Minibinder swaps against a DRTGG domain protein

The target was a DRTGG domain protein from the bacterial candidate phyla.

Target sequence: MNKFTVETVKNLIPCKECYVVEPERCVSSICASDLMSEVLIIAQKDGIIVTNLLNIQTIRTAEMVEASAIVFVRGKKPTKEMVELAKKSGISIYVTDKGMFETCGMLYEKGLSMLI

Starting binder sequence: GVEALEAFVERVAPNADEETLEDLFRLVHRGLVAAMEEAGGSAKMADEDVRSFKDMTRYLHERLAEVRAANQ

Co-folded model of the target and the binder:
Amino acid sequence: MNKFTVETVKNLIPCKECYVVEPERCVSSICASDLMSEVLIIAQKDGIIVTNLLNIQTIRTAEMVEASAIVFVRGKKPTKEMVELAKKSGISIYVTDKGMFETCGMLYEKGLSMLI
Amino acid sequence: GVEALEAFVERVAPNADEETLEDLFRLVHRGLVAAMEEAGGSAKMADEDVRSFKDMTRYLHERLAEVRAANQ
């Protein structure tokens, strides 16, 4: 079985590391949504959140579900304030130029899925 | 406030079905947004409030998992 950690996310999708913390932290599932109330319901602890919603509320939502990482799609870069909050919250941030469908497809092919 | 939301969640969640638990998550999300706005931004929320929202979220996840397992 492949084990995925925050450190290995860069090998799962073509992405840039905006901020990486706790490189050994597990990454076991994916939640792809632009609706943060849905993220609260669906996301699992130690998961990746994949989203278009470039907003500081996204960081707080990720913190509430104890996500390991966020991937922002379509080349959107987080603000300095968002990165600072992610640092405080222990959440890694990646950015990919790929869209939502391709990003989710690549992650799924590598063995990440949502267990709902 | 946050304390009232916690009390409501604690009162309703033990006997809630899946749909009600999902509605509670939506309520918690609205509460989180309101708390961020009252603080003047997400980064300015008091640590106590942040912990309360994390605790509520974890509790609701545990309840949802229990209900889903029972519905297999």

Every verdict on binding here, like every structure, came from computation rather than measurement.

The first candidate was S42A. In a binder loop, S42 rested against target I56 and hydrogen-bonded through its backbone to target R60. The predicted outcome for engagement of the target was a large loss, so the starting design remained the template for further swaps. The variant could not be placed reliably on the target. The contacts did not explain this, since alanine can make the same backbone bond.

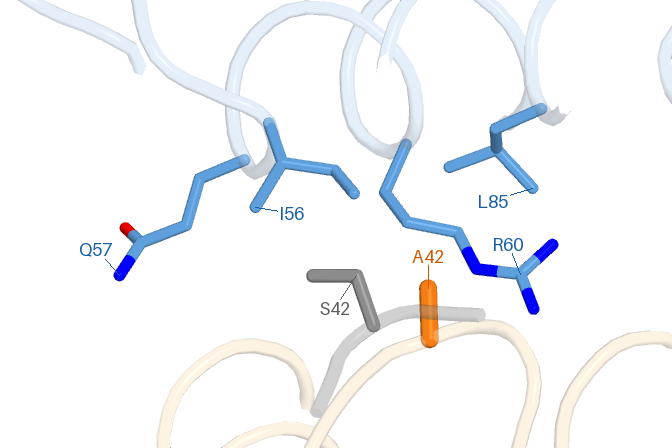
S42A overlaid on the template's pose, with the old side chain in gray, the new one in orange and target I56, Q57, R60 and L85 in blue. The close-ups each come from a single predicted structure, whose polar contacts are dashed; the description keeps to bonds found in a majority of the models.

D47N/V50L/H61E changed the binder's third helix. D47 formed a salt bridge with target K88, V50 grazed target R60, E63 and M64, and H61 touched target V65 while hydrogen-bonding to the backbone of target L40. This variant was expected to bind far less tightly than the template. No dependable complex emerged. Losing the salt bridge or putting a carboxylate near backbone carbonyls could have hurt, but neither effect was isolated.

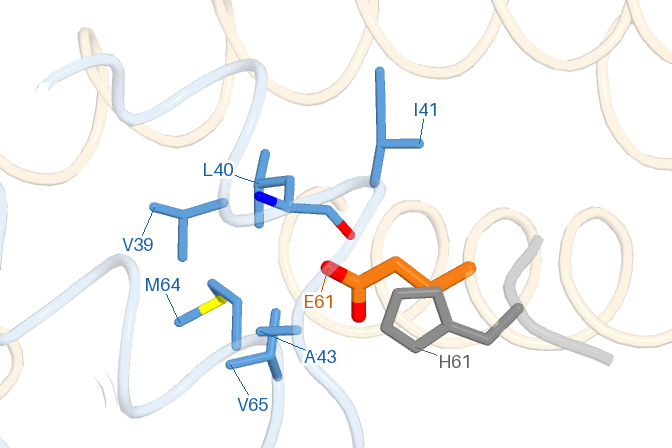
H61E overlaid on the template's pose, near target L40, I41, A43 and V65.

Next came E22M/T57Q/L64V. E22, in the binder's second helix, lay against target I41, while in the third helix T57 met target M64 and L64 brushed target I41. My read of the prediction was probably a large loss in affinity. Its placement was uncertain, and the loss could not be pinned on any one swap.

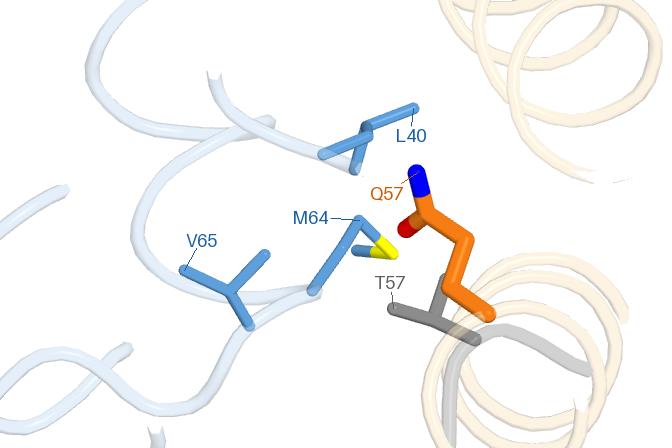
T57Q overlaid on the template's pose, near target L40, M64 and V65.

H29F replaced a second-helix histidine that sat against target M36, S37 and L40. The modelled complex bound more tightly than the template's, and H29F was carried forward. F29 touched target M36 and S37, while binder T57 gained target L40 and binder H61 added a hydrogen bond to the backbone of target I41. A nonpolar ring probably suited this largely hydrophobic patch better than a polar imidazole.

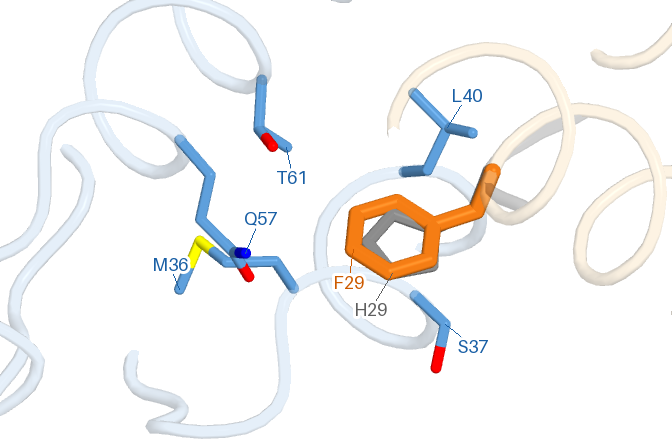
H29F with target M36, S37, L40, Q57 and T61.

F29T put threonine in place of the ring lying on target M36 and S37. The computed outcome was a large loss of engagement. No trustworthy arrangement was found, perhaps because a short, polar side chain could not cover the patch. Threonine's branching near the backbone also tends to weaken helices.

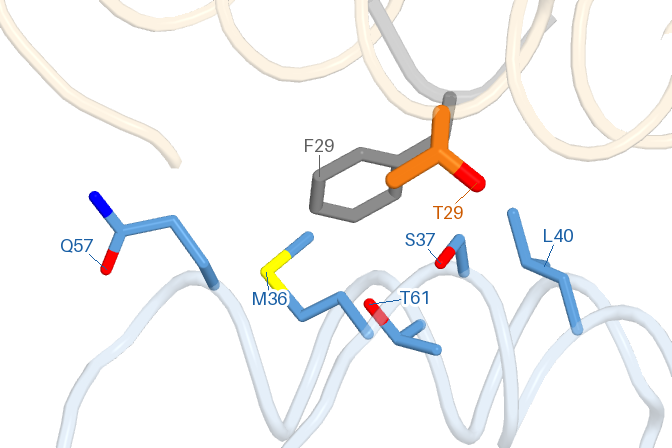
F29T with target M36, S37, L40, Q57 and T61.

H61F swapped the histidine that touched target V65 and hydrogen-bonded to the backbone of target L40 and I41. The variant was predicted to bind much less tightly than the template. It had no well-defined position on the target. Phenylalanine's side chain cannot donate conventional hydrogen bonds, so the backbone bonds likely mattered more here than having a ring.

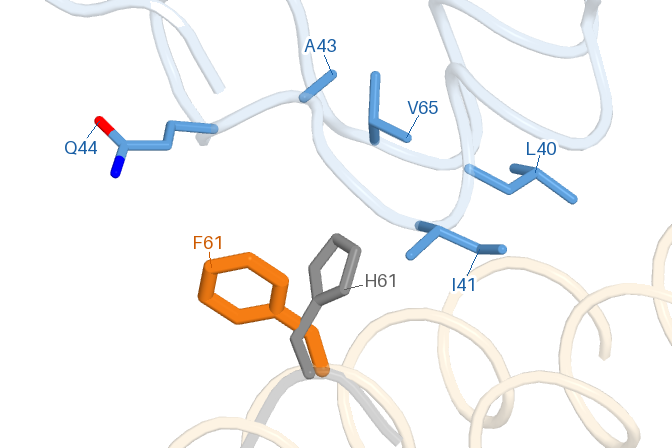
H61F with target L40, I41, A43, Q44 and V65.

E22K reversed the charge of a second-helix residue that leaned on target I41. I read the prediction as a probable gain in affinity, and H29F/E22K became the template. K22 still met target I41, while binder M45 eased away from target R60 and binder R58 lost its salt bridge to target E66. These contacts did not explain the gain, although a more favorable local charge was possible.

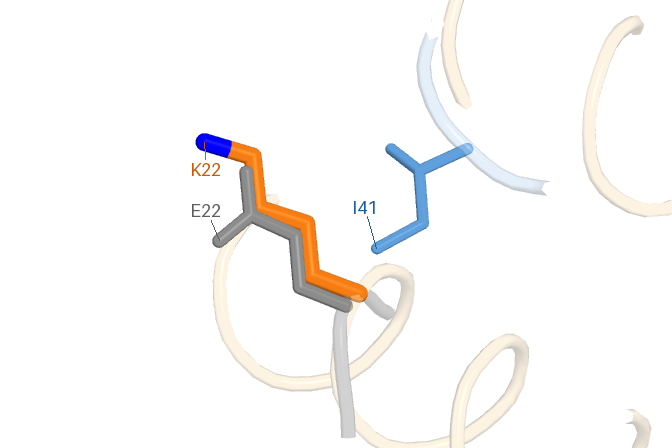
E22K beside target I41.

L64E placed an acid where a third-helix leucine only skimmed target I41. The predicted complex was far weaker than the template's. Its geometry was too uncertain to assign contacts. The leucine may have supported the binder's own helix packing, or a charge may have been costly beside the target's isoleucine.

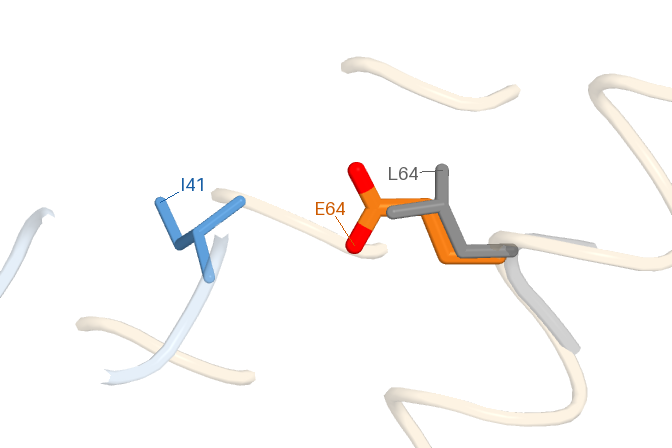
L64E overlaid on the template's pose, beside target I41.

F25W enlarged the second-helix ring that covered target L40 and I41. For engagement of the target, the predicted result was a steep loss. The binder found no convincing seat, possibly because the larger indole did not fit between its helix and the target.

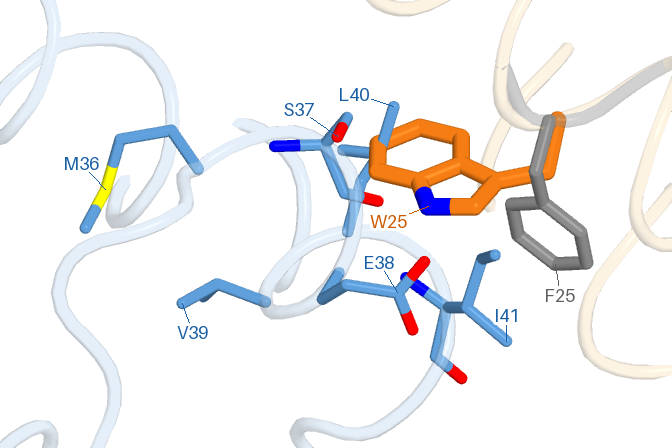
F25W overlaid on the template's pose, along target M36 through I41.

In F29L, leucine replaced the phenylalanine, which in this template touched target M36, S37 and L40. The variant was expected to bind less tightly than the template. L29 kept the same partners, while binder L32 and M45 gained target R60 and binder M36 gained target I56. The added contacts evidently did not compensate, and I inferred that a broad, flat ring covered the patch better.

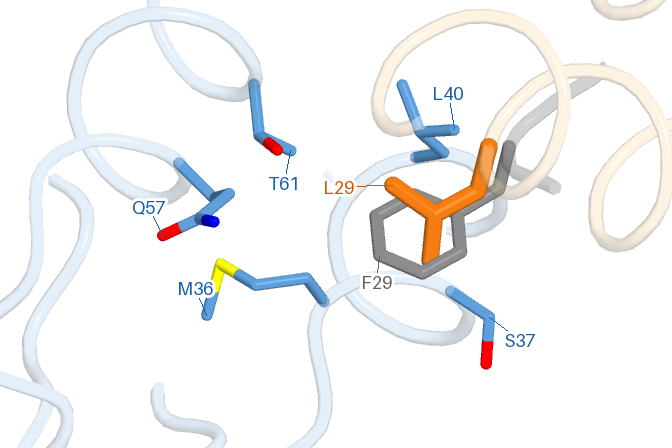
F29L with target M36, S37, L40, Q57 and T61.

F25Y/F29R/M45Y altered both second-helix rings at the interface and a loop methionine. F25 lay on target L40 and I41, F29 lay on target M36, S37 and L40, and M45 just reached target R60. My reading was a probable large drop in predicted affinity. No reliable contacts could be assigned. Arginine on the hydrophobic patch was a plausible cause, though either tyrosine could have contributed.

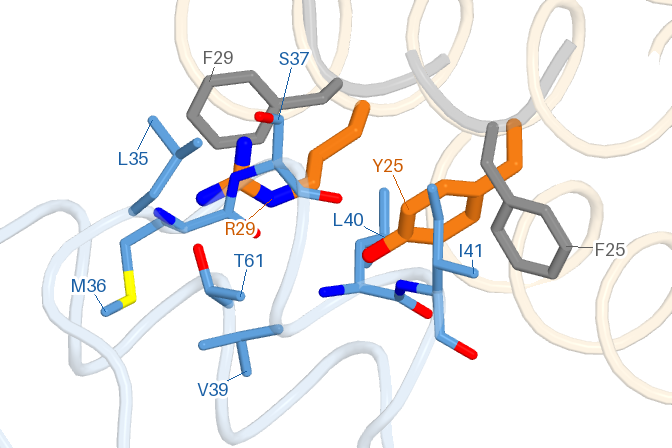
F29R and F25Y overlaid on the template's pose, near target M36, S37, L40 and I41.

K54I exchanged a third-helix lysine that rested on target M64. The computed complex held together less tightly than the template's. I54 kept that contact, binder L32 also reached target M64, and binder R58 regained its salt bridge to target E66. The contacts offered no clear cause, but a flexible, positive side chain may have better suited the nearby target acids E63 and E66.

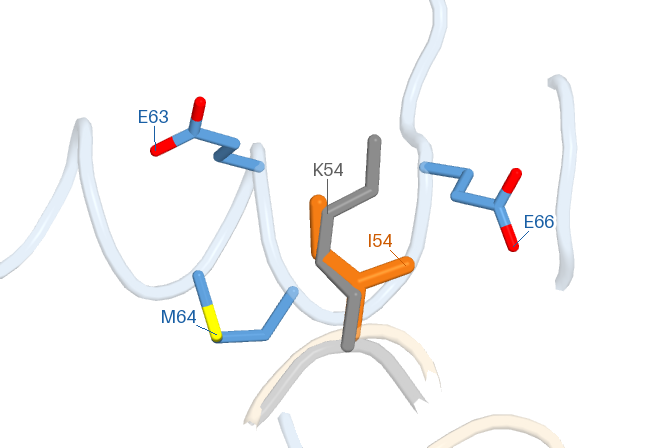
K54I with target E63, M64 and E66.

F25R/F29V/R58Q followed. Binder F25 and F29 together covered target M36, S37, L40 and I41, whereas R58, in the third helix, had no consistent partner in this template. The modelled effect on engagement was a large loss. The binding arrangement was unresolved. Removing both rings probably stripped away much of the hydrophobic packing, although the swaps' separate effects were unknown.

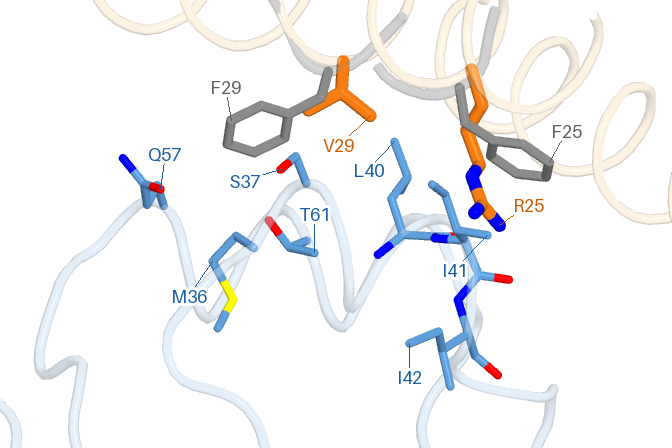
F29V and F25R overlaid on the template's pose, near target M36, S37, L40 and I41.

M36S shortened the binder's own M36, a second-helix residue lying along target Q57 and R60. The variant was predicted to bind about as well as the template and was not kept. S36 only grazed target Q57, but binder S42 gained a hydrogen bond to that glutamine and binder R58 paired with target E66. These polar contacts may have offset the lost packing.

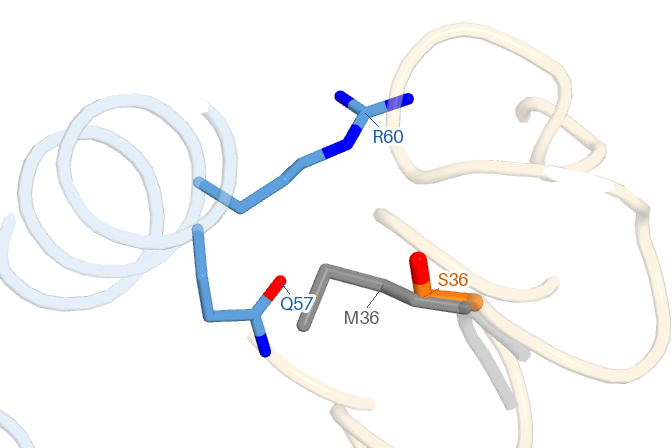
M36S on the binder, with target Q57 and R60.

D47E added a methylene to the third-helix acid that paired with target K88. I took the prediction to mean a probable large loss in affinity. The variant could not be positioned with confidence. Since the charge was unchanged, aspartate's shorter reach may have mattered, either for the salt bridge or for the binder's local shape.

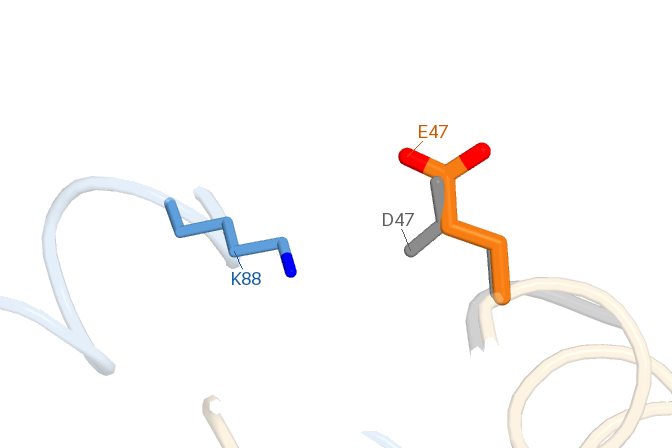
D47E overlaid on the template's pose, beside target K88.

F25L/S42A/H61K spanned the second helix, the loop and the third helix. F25 touched target L40 and I41, S42 met target I56 and bonded through its backbone to target R60, and H61 touched target V65 and bonded to the backbone of target L40. The predicted complex bound more tightly than the template's, and all three swaps joined H29F/E22K in the new template.

K61 hydrogen-bonded to the backbone of target L40, I41 and A43, L25 kept target I41, and A42 preserved the serine's contacts. Binder R58 regained target E66, while binder F53 and K54 lost their packing against target M64. Lysine's ammonium group plausibly suited the carbonyls exposed at the end of a target helix, but no swap could be credited alone. S42A had fared badly by itself, so its effect apparently depended on the surrounding sequence.

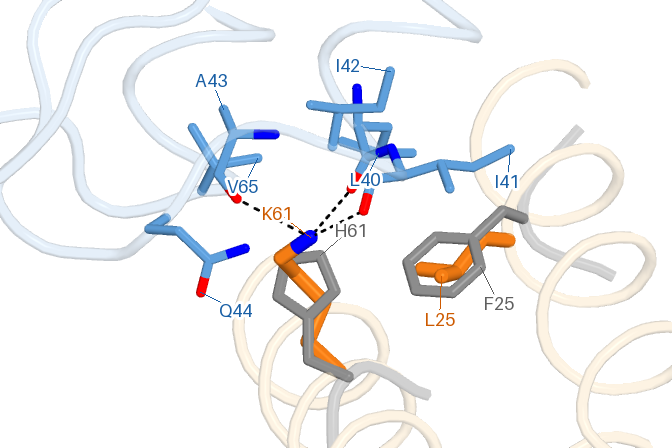
H61K and F25L with target L40, I41, A43 and V65.

L25I/F53Y/K54R made conservative changes where L25 touched target I41, third-helix F53 brushed target M64, and K54 now lay against target E66. The predicted outcome for engagement was essentially no change, and the template stayed. I25 reached target L40 as well as I41, Y53 remained marginal, and R54 touched target M64 and E66. Each replacement probably did much the same job as its predecessor.

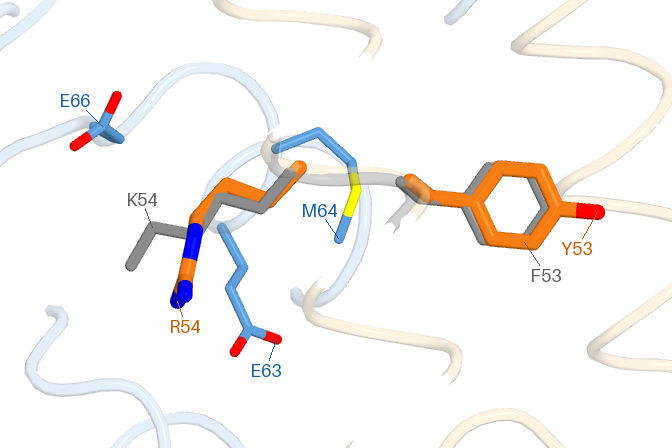
K54R and F53Y with target E63, M64 and E66.

L32I/A42S/M45L changed the second helix and the loop. L32 rested on target M64, A42 met target I56 and bonded through its backbone to target R60, and M45 lay along that arginine. This variant was expected to bind less tightly than the template. I32 and S42 kept the earlier contacts, but L45 only skimmed target R60 and M64. Binder V28, V50 and F53 gained target L40, E63 and M64, respectively, while binder T57 lost target M64. Looser packing at binder positions 45 and 57 may have contributed, though the cause was not isolated.

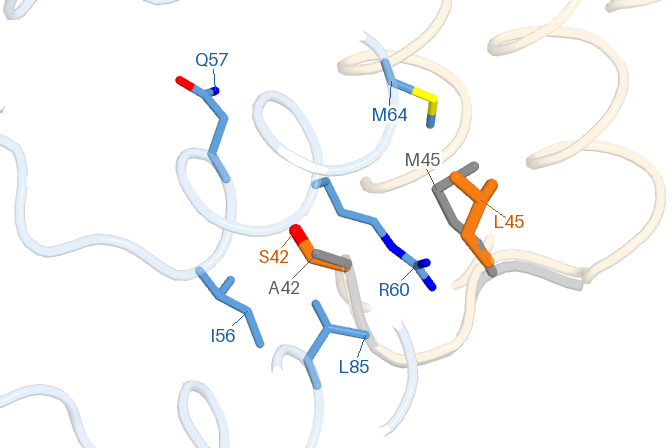
A42S and M45L with target I56, Q57, R60, M64 and L85.

M45E put an acid in place of the loop methionine lying along target R60. My read of the model was probably a loss in affinity. E45 did form a salt bridge with that arginine, but an exposed ion pair competes with water and may have been worth less than methionine's packing.

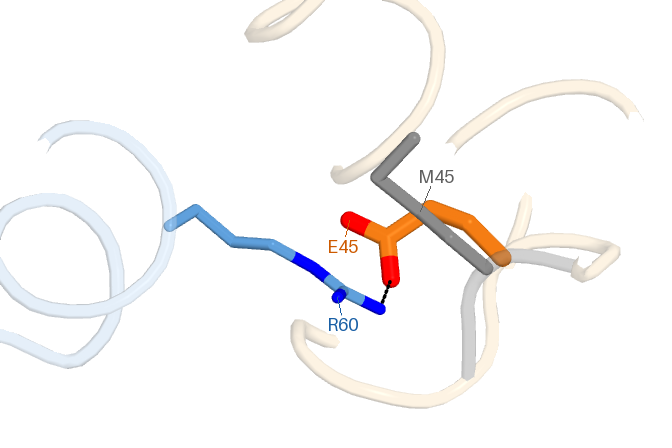
M45E beside target R60.

The best design overall was E22K/F25L/H29F/S42A/H61K. It was predicted to bind far better than the starting design, and its interface was modelled with confidence.

Final binder sequence: GVEALEAFVERVAPNADEETLKDLLRLVFRGLVAAMEEAGGAAKMADEDVRSFKDMTRYLKERLAEVRAANQ

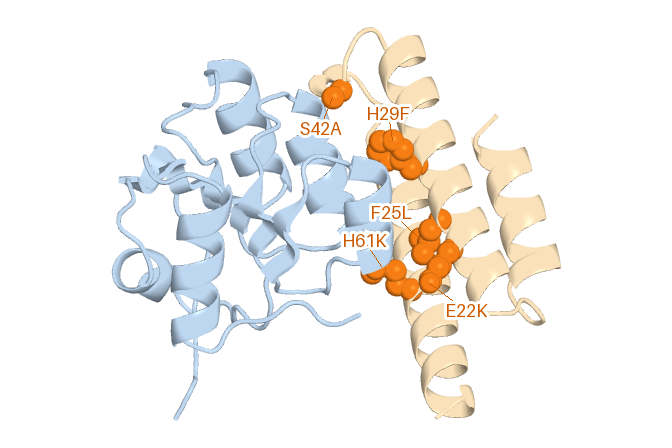
The whole final complex, with the target in pale blue, the binder in pale orange and side chains that differ from the start as orange spheres.

The predictions favored hydrophobic cover for target M36, S37, L40 and I41. Phenylalanine did best at binder position 29, while position 25 accepted phenylalanine, leucine or isoleucine in the combinations tried. Nearby, they favored lysine over glutamate at binder position 22, and a hydrogen-bond donor at 61, lysine in the best design, facing the backbone of target L40, I41 and A43.

Across the rest of the site, the favored binder held its loop backbone at position 42 and a methionine at 45 against target R60, with binder L32 and T57 on target M64. It kept aspartate at 47 and positive side chains at 54 and 58 near target E66. Binder position 36 was more forgiving and tolerated serine.

The predictions argued against tryptophan at binder position 25, smaller side chains at 29, a nonpolar ring at 61, isoleucine at 54, and glutamate at 45, 47 or 64. They favored preserving close nonpolar packing and backbone hydrogen bonds over simply adding contacts or salt bridges.